Student: The target is a cytoplasmic protein from the Bacillus cereus group, with this sequence: MNAKKSFYRTMLEEKKLMHKTFMVKCDGVTHIFNVERMVALIEEAPEEEQVKVKEVFSYLDFRNGDLMHYLHFLAECYVMMNYQTA

The starting binder is an antibody Fv: VH: QVQLQQSGPRLVRPSQTLSLTCAISGDSIESYRYFWSWIRQSPSRGLEWLGRTVLVLRRFNDYAVSVKSRITVNPDTSRNQFTLQLNSVTPEDTALYYCAREGFGVRGVSYSYLDYWGQGTLVTVSS VL: QSALTQPASVSGSPGQSITISCTGTSSFNLGGSSVNWYQQHPDKAPKVLLYEDSKRASGVSSRFSGSKSGNTASLTISGLQAEDQADYHCSSLTSSSKVVFGGGTKLTVL

Where do they meet?

Tutor: Mostly on the target's helices. Heavy Phe35, Val56, Phe60 and Phe104 cover a hydrophobic patch formed by target Phe73, Cys77, Met80 and Met81. Beside it, target Glu76 takes a hydrogen bond from heavy Ser110. Heavy Glu30 and Arg59 form salt bridges with target Lys52 and Glu49 respectively, while light Ser95 and Ser96 hydrogen-bond to Asp27 in a target loop.

Numbering runs sequentially along each chain and follows no antibody scheme. All structures and effects on binding here are computed predictions, not laboratory measurements.

Student: The first candidate is heavy Leu55→Arg in CDR-H2, where the leucine only grazes target Glu49. What happens?

Tutor: Predicted binding is greatly reduced, so the starting design stays. An arginine near a glutamate might look attractive, but this candidate cannot be placed on the target with confidence, leaving no contacts to explain the result.

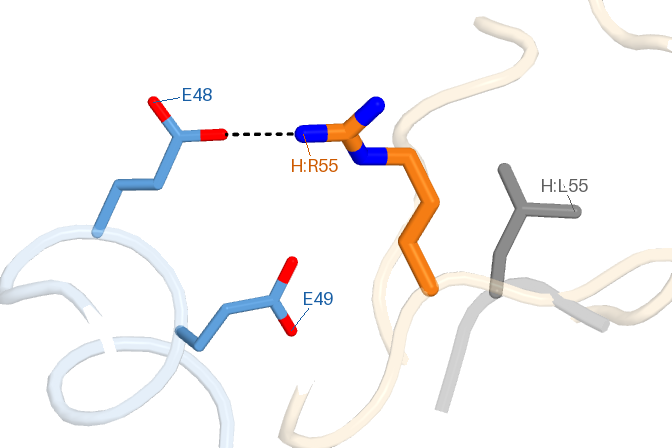
Heavy Leu55→Arg near target Glu48 and Glu49, with the old side chain gray, the new one orange and target residues blue. Here and below, any dashes link polar atoms that lie close in one sampled model; the discussion ignores those that don't recur across predictions.

Student: What about heavy Ser112→Tyr in CDR-H3? The serine has no consistent contact with the target.

Tutor: The predicted effect is positive, and this becomes the best design so far. The tyrosine hydrogen-bonds to target Glu76 and lies against both it and target Met80. Its ring probably spans a gap that serine cannot, delivering a hydroxyl to the carboxylate. Heavy Phe104 also gains contact with target His69 and His72, though the salt bridge from heavy Arg59 is lost.

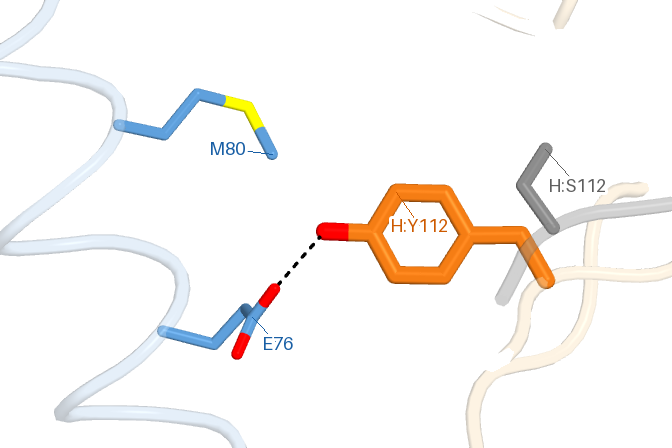
Heavy Ser112→Tyr with target Glu76 and Met80.

Student: With that tyrosine in place, what does light Ser97→Arg do? This CDR-L3 serine just brushes target Glu76, Met80 and Gln84.

Tutor: It is predicted to stabilize the complex greatly and is carried forward alongside heavy Tyr112. The arginine forms a salt bridge with target Glu76 and a hydrogen bond to the backbone of target Lys25. Its length and positive charge seem to let one side chain engage both a helix and a strand.

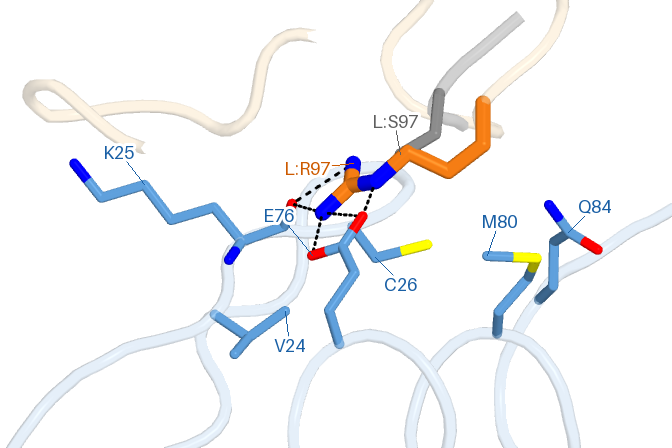
Light Ser97→Arg with target Lys25, Glu76, Met80 and Gln84.

Student: Heavy Val56 in CDR-H2 rests on target Phe73 and Cys77. How does heavy Val56→Leu compare?

Tutor: Predicted binding is essentially unchanged, and valine stays. Leucine touches the same residues, which suggests that either aliphatic side chain covers this spot adequately and the extra carbon adds little.

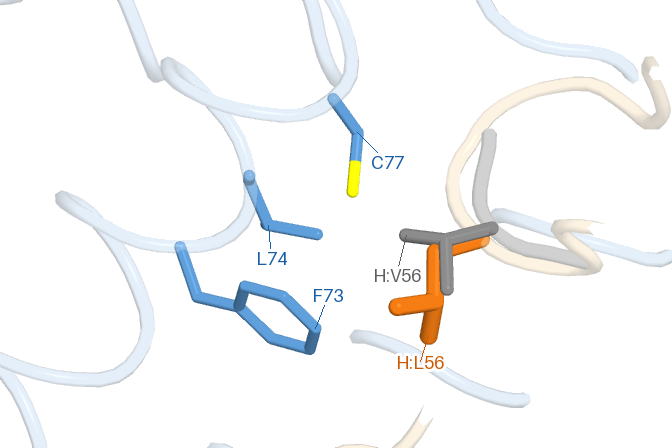
Heavy Val56→Leu beside target Phe73, Leu74 and Cys77.

Student: In the same loop, heavy Arg52 makes only glancing contact with target Met80. What follows from heavy Arg52→Ser?

Tutor: The candidate is far inferior by the score and is dropped. No reliable binding arrangement emerges. The arginine may support the surrounding loops, but its slight contact with the target does not explain the loss.

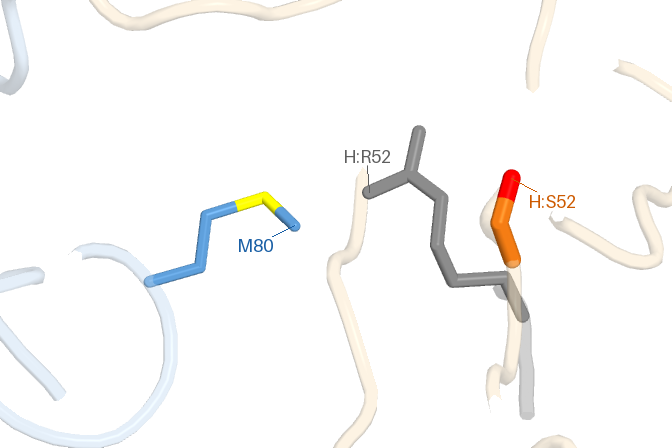
Heavy Arg52→Ser near target Met80.

Student: Light Arg97 links target Glu76 and the Lys25 backbone. What does light Arg97→Thr give?

Tutor: A strongly negative predicted effect, so arginine is kept. Threonine merely skims target Glu76, Met80 and Gln84, as serine did, and light Ser96 loses its backbone hydrogen bond to target Asp27. A short, neutral side chain apparently cannot make the link.

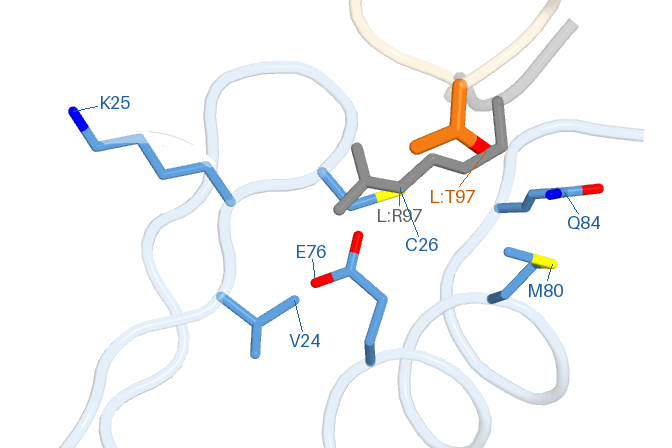
Light Arg97→Thr with target Lys25, Glu76, Met80 and Gln84.

Student: Back at the position that grazes target Met80, how does heavy Arg52→Tyr fare?

Tutor: Predicted binding is sharply reduced, and arginine remains. Again the antibody has no dependable placement. Since neither a small residue nor a large aromatic one replaces it, the arginine's charge or particular shape may matter more than bulk.

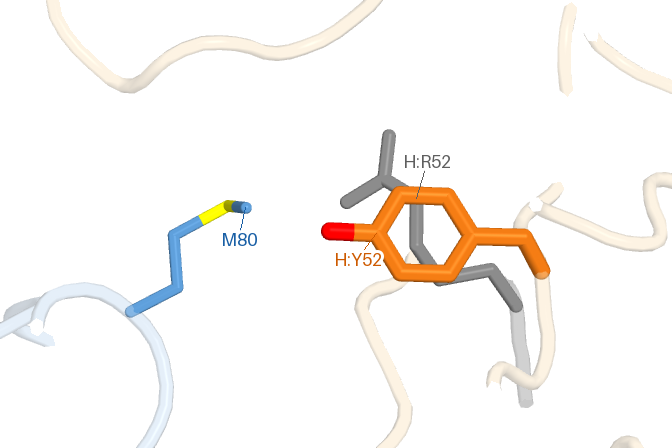
Heavy Arg52→Tyr near target Met80.

Student: And light Arg97→Glu, reversing the charge of the residue that contacts target Glu76 and Lys25?

Tutor: That is predicted to destabilize the complex severely and is not adopted. The modelled arrangement is too uncertain to read contacts from. Repulsion from target Glu76 is plausible, although the threonine result suggests that losing arginine's interactions is already costly.

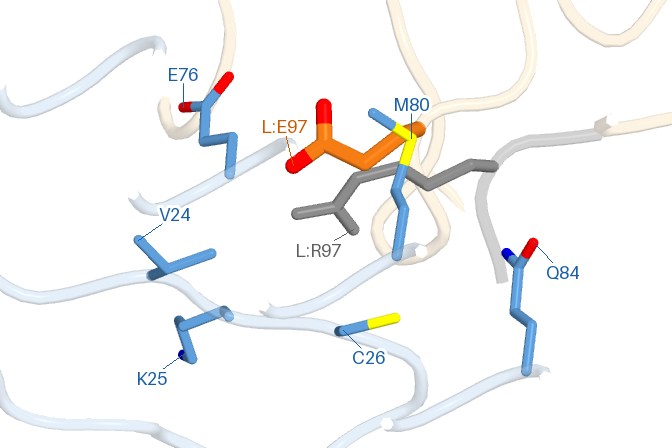
Light Arg97→Glu with target Lys25, Glu76 and their neighbors.

Student: Heavy Tyr112 lies against target Glu76 and hydrogen-bonds to it. What happens with heavy Tyr112→Arg?

Tutor: By the score, it is far inferior to the best design so far, which keeps its tyrosine. Arginine does touch target Glu76 and forms a salt bridge, but the backbone hydrogen bond from light Ser96 to target Asp27 disappears. Perhaps, with light Arg97 already paired to that glutamate, another flexible cation offers less than a rigid ring with a hydroxyl.

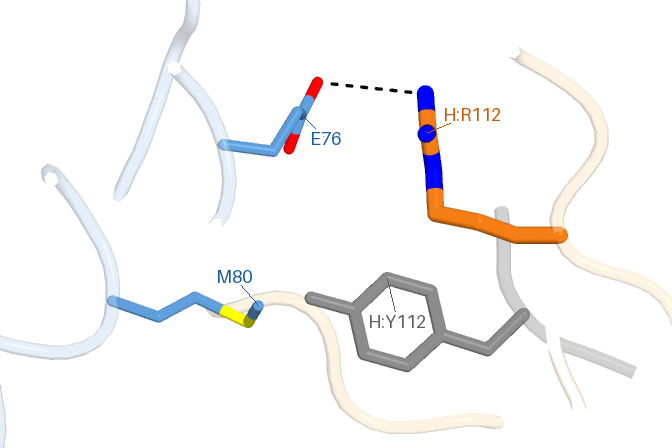
Heavy Tyr112→Arg beside target Glu76 and Met80.

Student: Heavy Phe104 in CDR-H3 nestles among target His69, His72, Phe73 and Glu76. What about heavy Phe104→His?

Tutor: The predicted effect is strongly negative, so phenylalanine stays. Histidine retains only target Phe73, while heavy Val106 and Tyr112 lose their packing against target His72 and Glu76 respectively. The smaller, more polar ring probably fills this space poorly and loosens the rest of the loop.

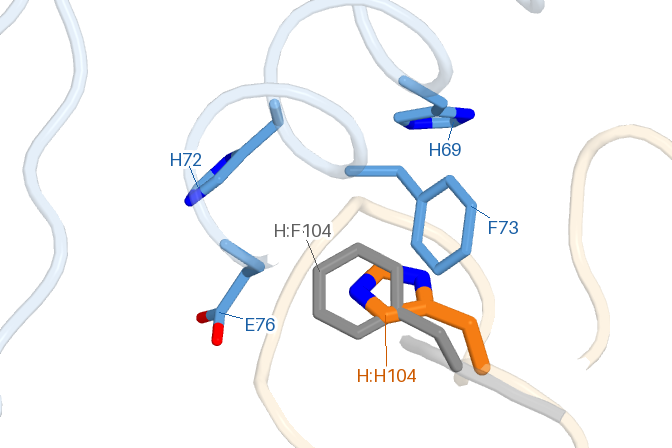
Heavy Phe104→His among target His69, His72, Phe73 and Glu76.

Student: In CDR-H1, heavy Arg33 hardly reaches target Val56, Leu60 and Phe73. How does heavy Arg33→Tyr do?

Tutor: It is about level by the score and is not carried forward. The tyrosine settles against target Val56 and Tyr70, so added contact in this area does not necessarily bring a predicted gain.

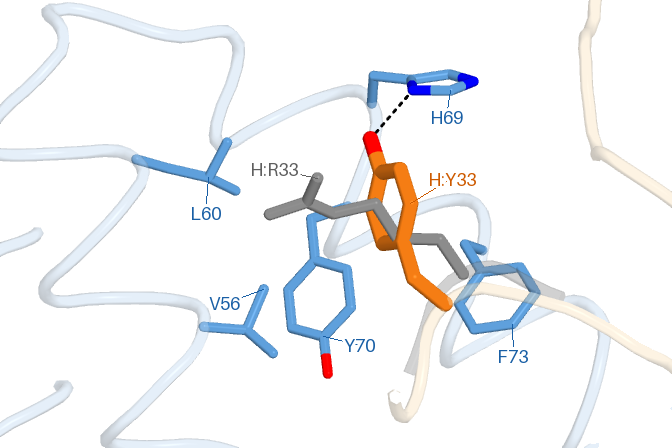
Heavy Arg33→Tyr with target Val56, Leu60, Tyr70 and Phe73.

Student: Heavy Phe60 in CDR-H2 covers target Met80 and Met81. What is the effect of heavy Phe60→Gly?

Tutor: It is predicted to destabilize the complex greatly, and the ring is retained. Glycine keeps just a trace of contact with target Met81. Nearby heavy residues pick up contacts, but heavy Phe104 and Val106 both let go of target His72. The likely cost is lost hydrophobic cover over the methionines, possibly with a floppier loop.

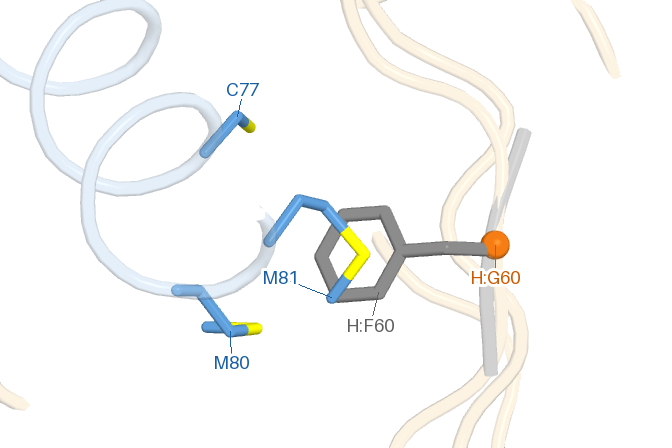
Heavy Phe60→Gly beside target Cys77, Met80 and Met81.

Student: What if heavy Tyr112→Leu puts an aliphatic residue where the tyrosine bonds to target Glu76?

Tutor: Predicted binding is much reduced, so the substitution is discarded. Leucine finds no lasting contact with the target, and heavy Phe104 comes away from target His72 and Glu76. Hydrophobicity alone seems insufficient without tyrosine's reach and hydroxyl.

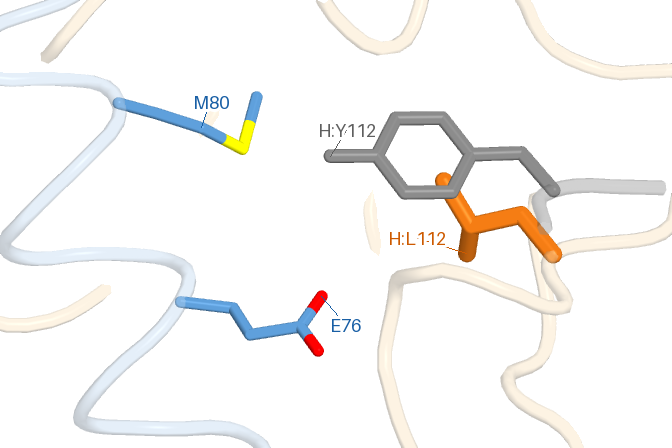
Heavy Tyr112→Leu near target Glu76 and Met80.

Student: How about heavy Phe104→Arg, where the ring meets target His69, His72, Phe73 and Glu76?

Tutor: This candidate is far inferior by the score and is set aside. Arginine keeps contact with target Phe73 and forms a salt bridge with target Glu76, but no longer packs against either histidine. Heavy Val106 and Tyr112 lose packing too. As with histidine here, a polar replacement appears unable to reproduce the phenyl ring's fit.

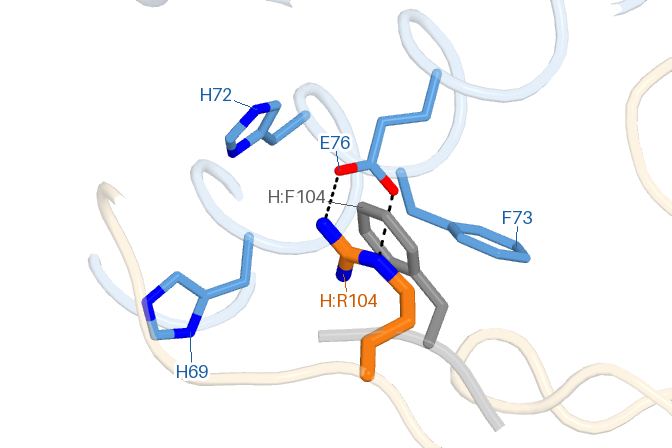
Heavy Phe104→Arg among target His69, His72, Phe73 and Glu76.

Student: Light Lys98 in CDR-L3 has only marginal contact with target Gln84. What comes of light Lys98→Gln?

Tutor: The predicted effect is roughly neutral, and lysine stays. Glutamine makes no persistent contact with the target, which suggests that the charge at this peripheral position contributes little.

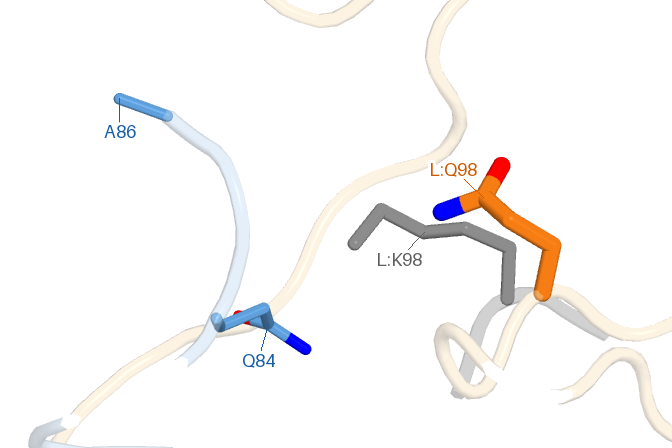
Light Lys98→Gln near target Gln84 and Ala86.

Student: And heavy Arg33→Gly, removing the side chain that skims target Val56, Leu60 and Phe73?

Tutor: Predicted binding is about unchanged, so the best design so far stands. Glycine only brushes target Phe73. With arginine, tyrosine and glycine faring alike, this side chain probably carries little of the interface.

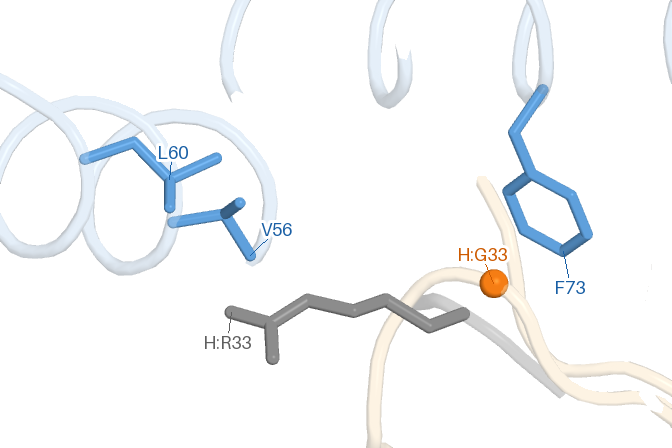
Heavy Arg33→Gly with target Val56, Leu60 and Phe73.

Student: What does heavy Tyr112→Met do, in place of the ring and hydroxyl that meet target Glu76?

Tutor: Its predicted effect is strongly negative, and tyrosine is kept. Methionine fails to hold a contact with the target, and heavy Val106 loses target His72. Taken with serine, arginine and leucine, this suggests the position needs a ring and a hydrogen-bond donor together, though their separate contributions remain uncertain.

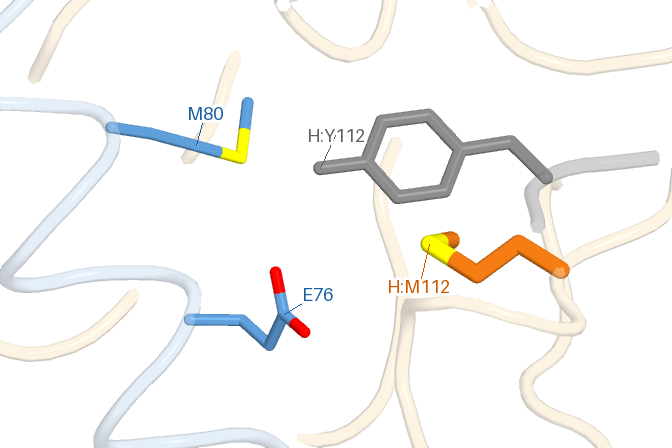
Heavy Tyr112→Met near target Glu76 and Met80.

Student: Light Ser95 in CDR-L3 hydrogen-bonds to target Asp27 through both backbone and side chain. How does light Ser95→Asp compare?

Tutor: It is about equal by the score, so serine remains. Aspartate preserves the bond between the backbones, rests against target Cys26 and Asp27, and hydrogen-bonds to the backbone of target Asp27 and Gly28. These gains may be offset by its like charge close to target Asp27, and by the loss of the heavy Glu30 salt bridge and a light Ser96 hydrogen bond.

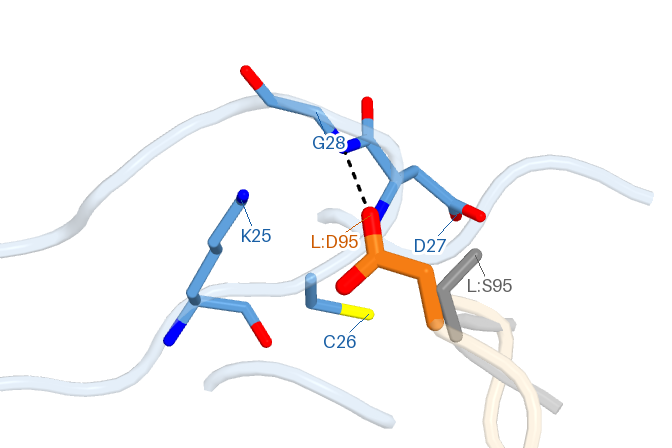
Light Ser95→Asp beside target Lys25, Cys26, Asp27 and Gly28.

Student: Which design is best overall?

Tutor: The one combining heavy Ser112→Tyr and light Ser97→Arg. It is far superior to the start by the score, with moderate confidence in its predicted interface. Its sequence is: VH: QVQLQQSGPRLVRPSQTLSLTCAISGDSIESYRYFWSWIRQSPSRGLEWLGRTVLVLRRFNDYAVSVKSRITVNPDTSRNQFTLQLNSVTPEDTALYYCAREGFGVRGVSYYYLDYWGQGTLVTVSS VL: QSALTQPASVSGSPGQSITISCTGTSSFNLGGSSVNWYQQHPDKAPKVLLYEDSKRASGVSSRFSGSKSGNTASLTISGLQAEDQADYHCSSLTSSRKVVFGGGTKLTVL

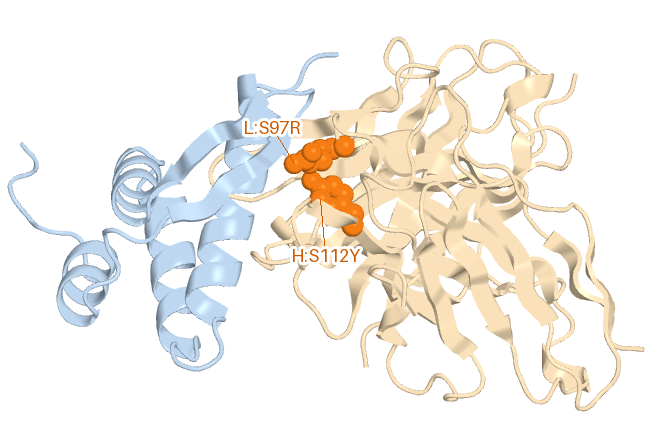
The whole final complex, with the target pale blue, the binder pale orange, and heavy Tyr112 and light Arg97 as orange spheres.

Student: So what does this target want from a binder?

Tutor: The predictions favor hydrophobic cover on its helices, together with well-placed partners for target Glu76. That glutamate is best served by tyrosine at heavy 112, which packs and hydrogen-bonds, and arginine at light 97, which pairs with its charge while reaching the target Lys25 backbone. Phenylalanine is favored at heavy 104, against target His69, His72 and Phe73, and at heavy 60, over target Met80 and Met81. Heavy Arg52 and Leu55 are also worth keeping, although their contacts do not show why.

Heavy 33 and 56 and light 95 and 98 tolerate the substitutions tried, without predicted gain. The predictions argue against short or acidic residues at light 97, leucine or methionine at heavy 112, histidine at heavy 104 and glycine at heavy 60. They also disfavor trading the ring at heavy 104 or 112 for arginine, even when that creates a salt bridge.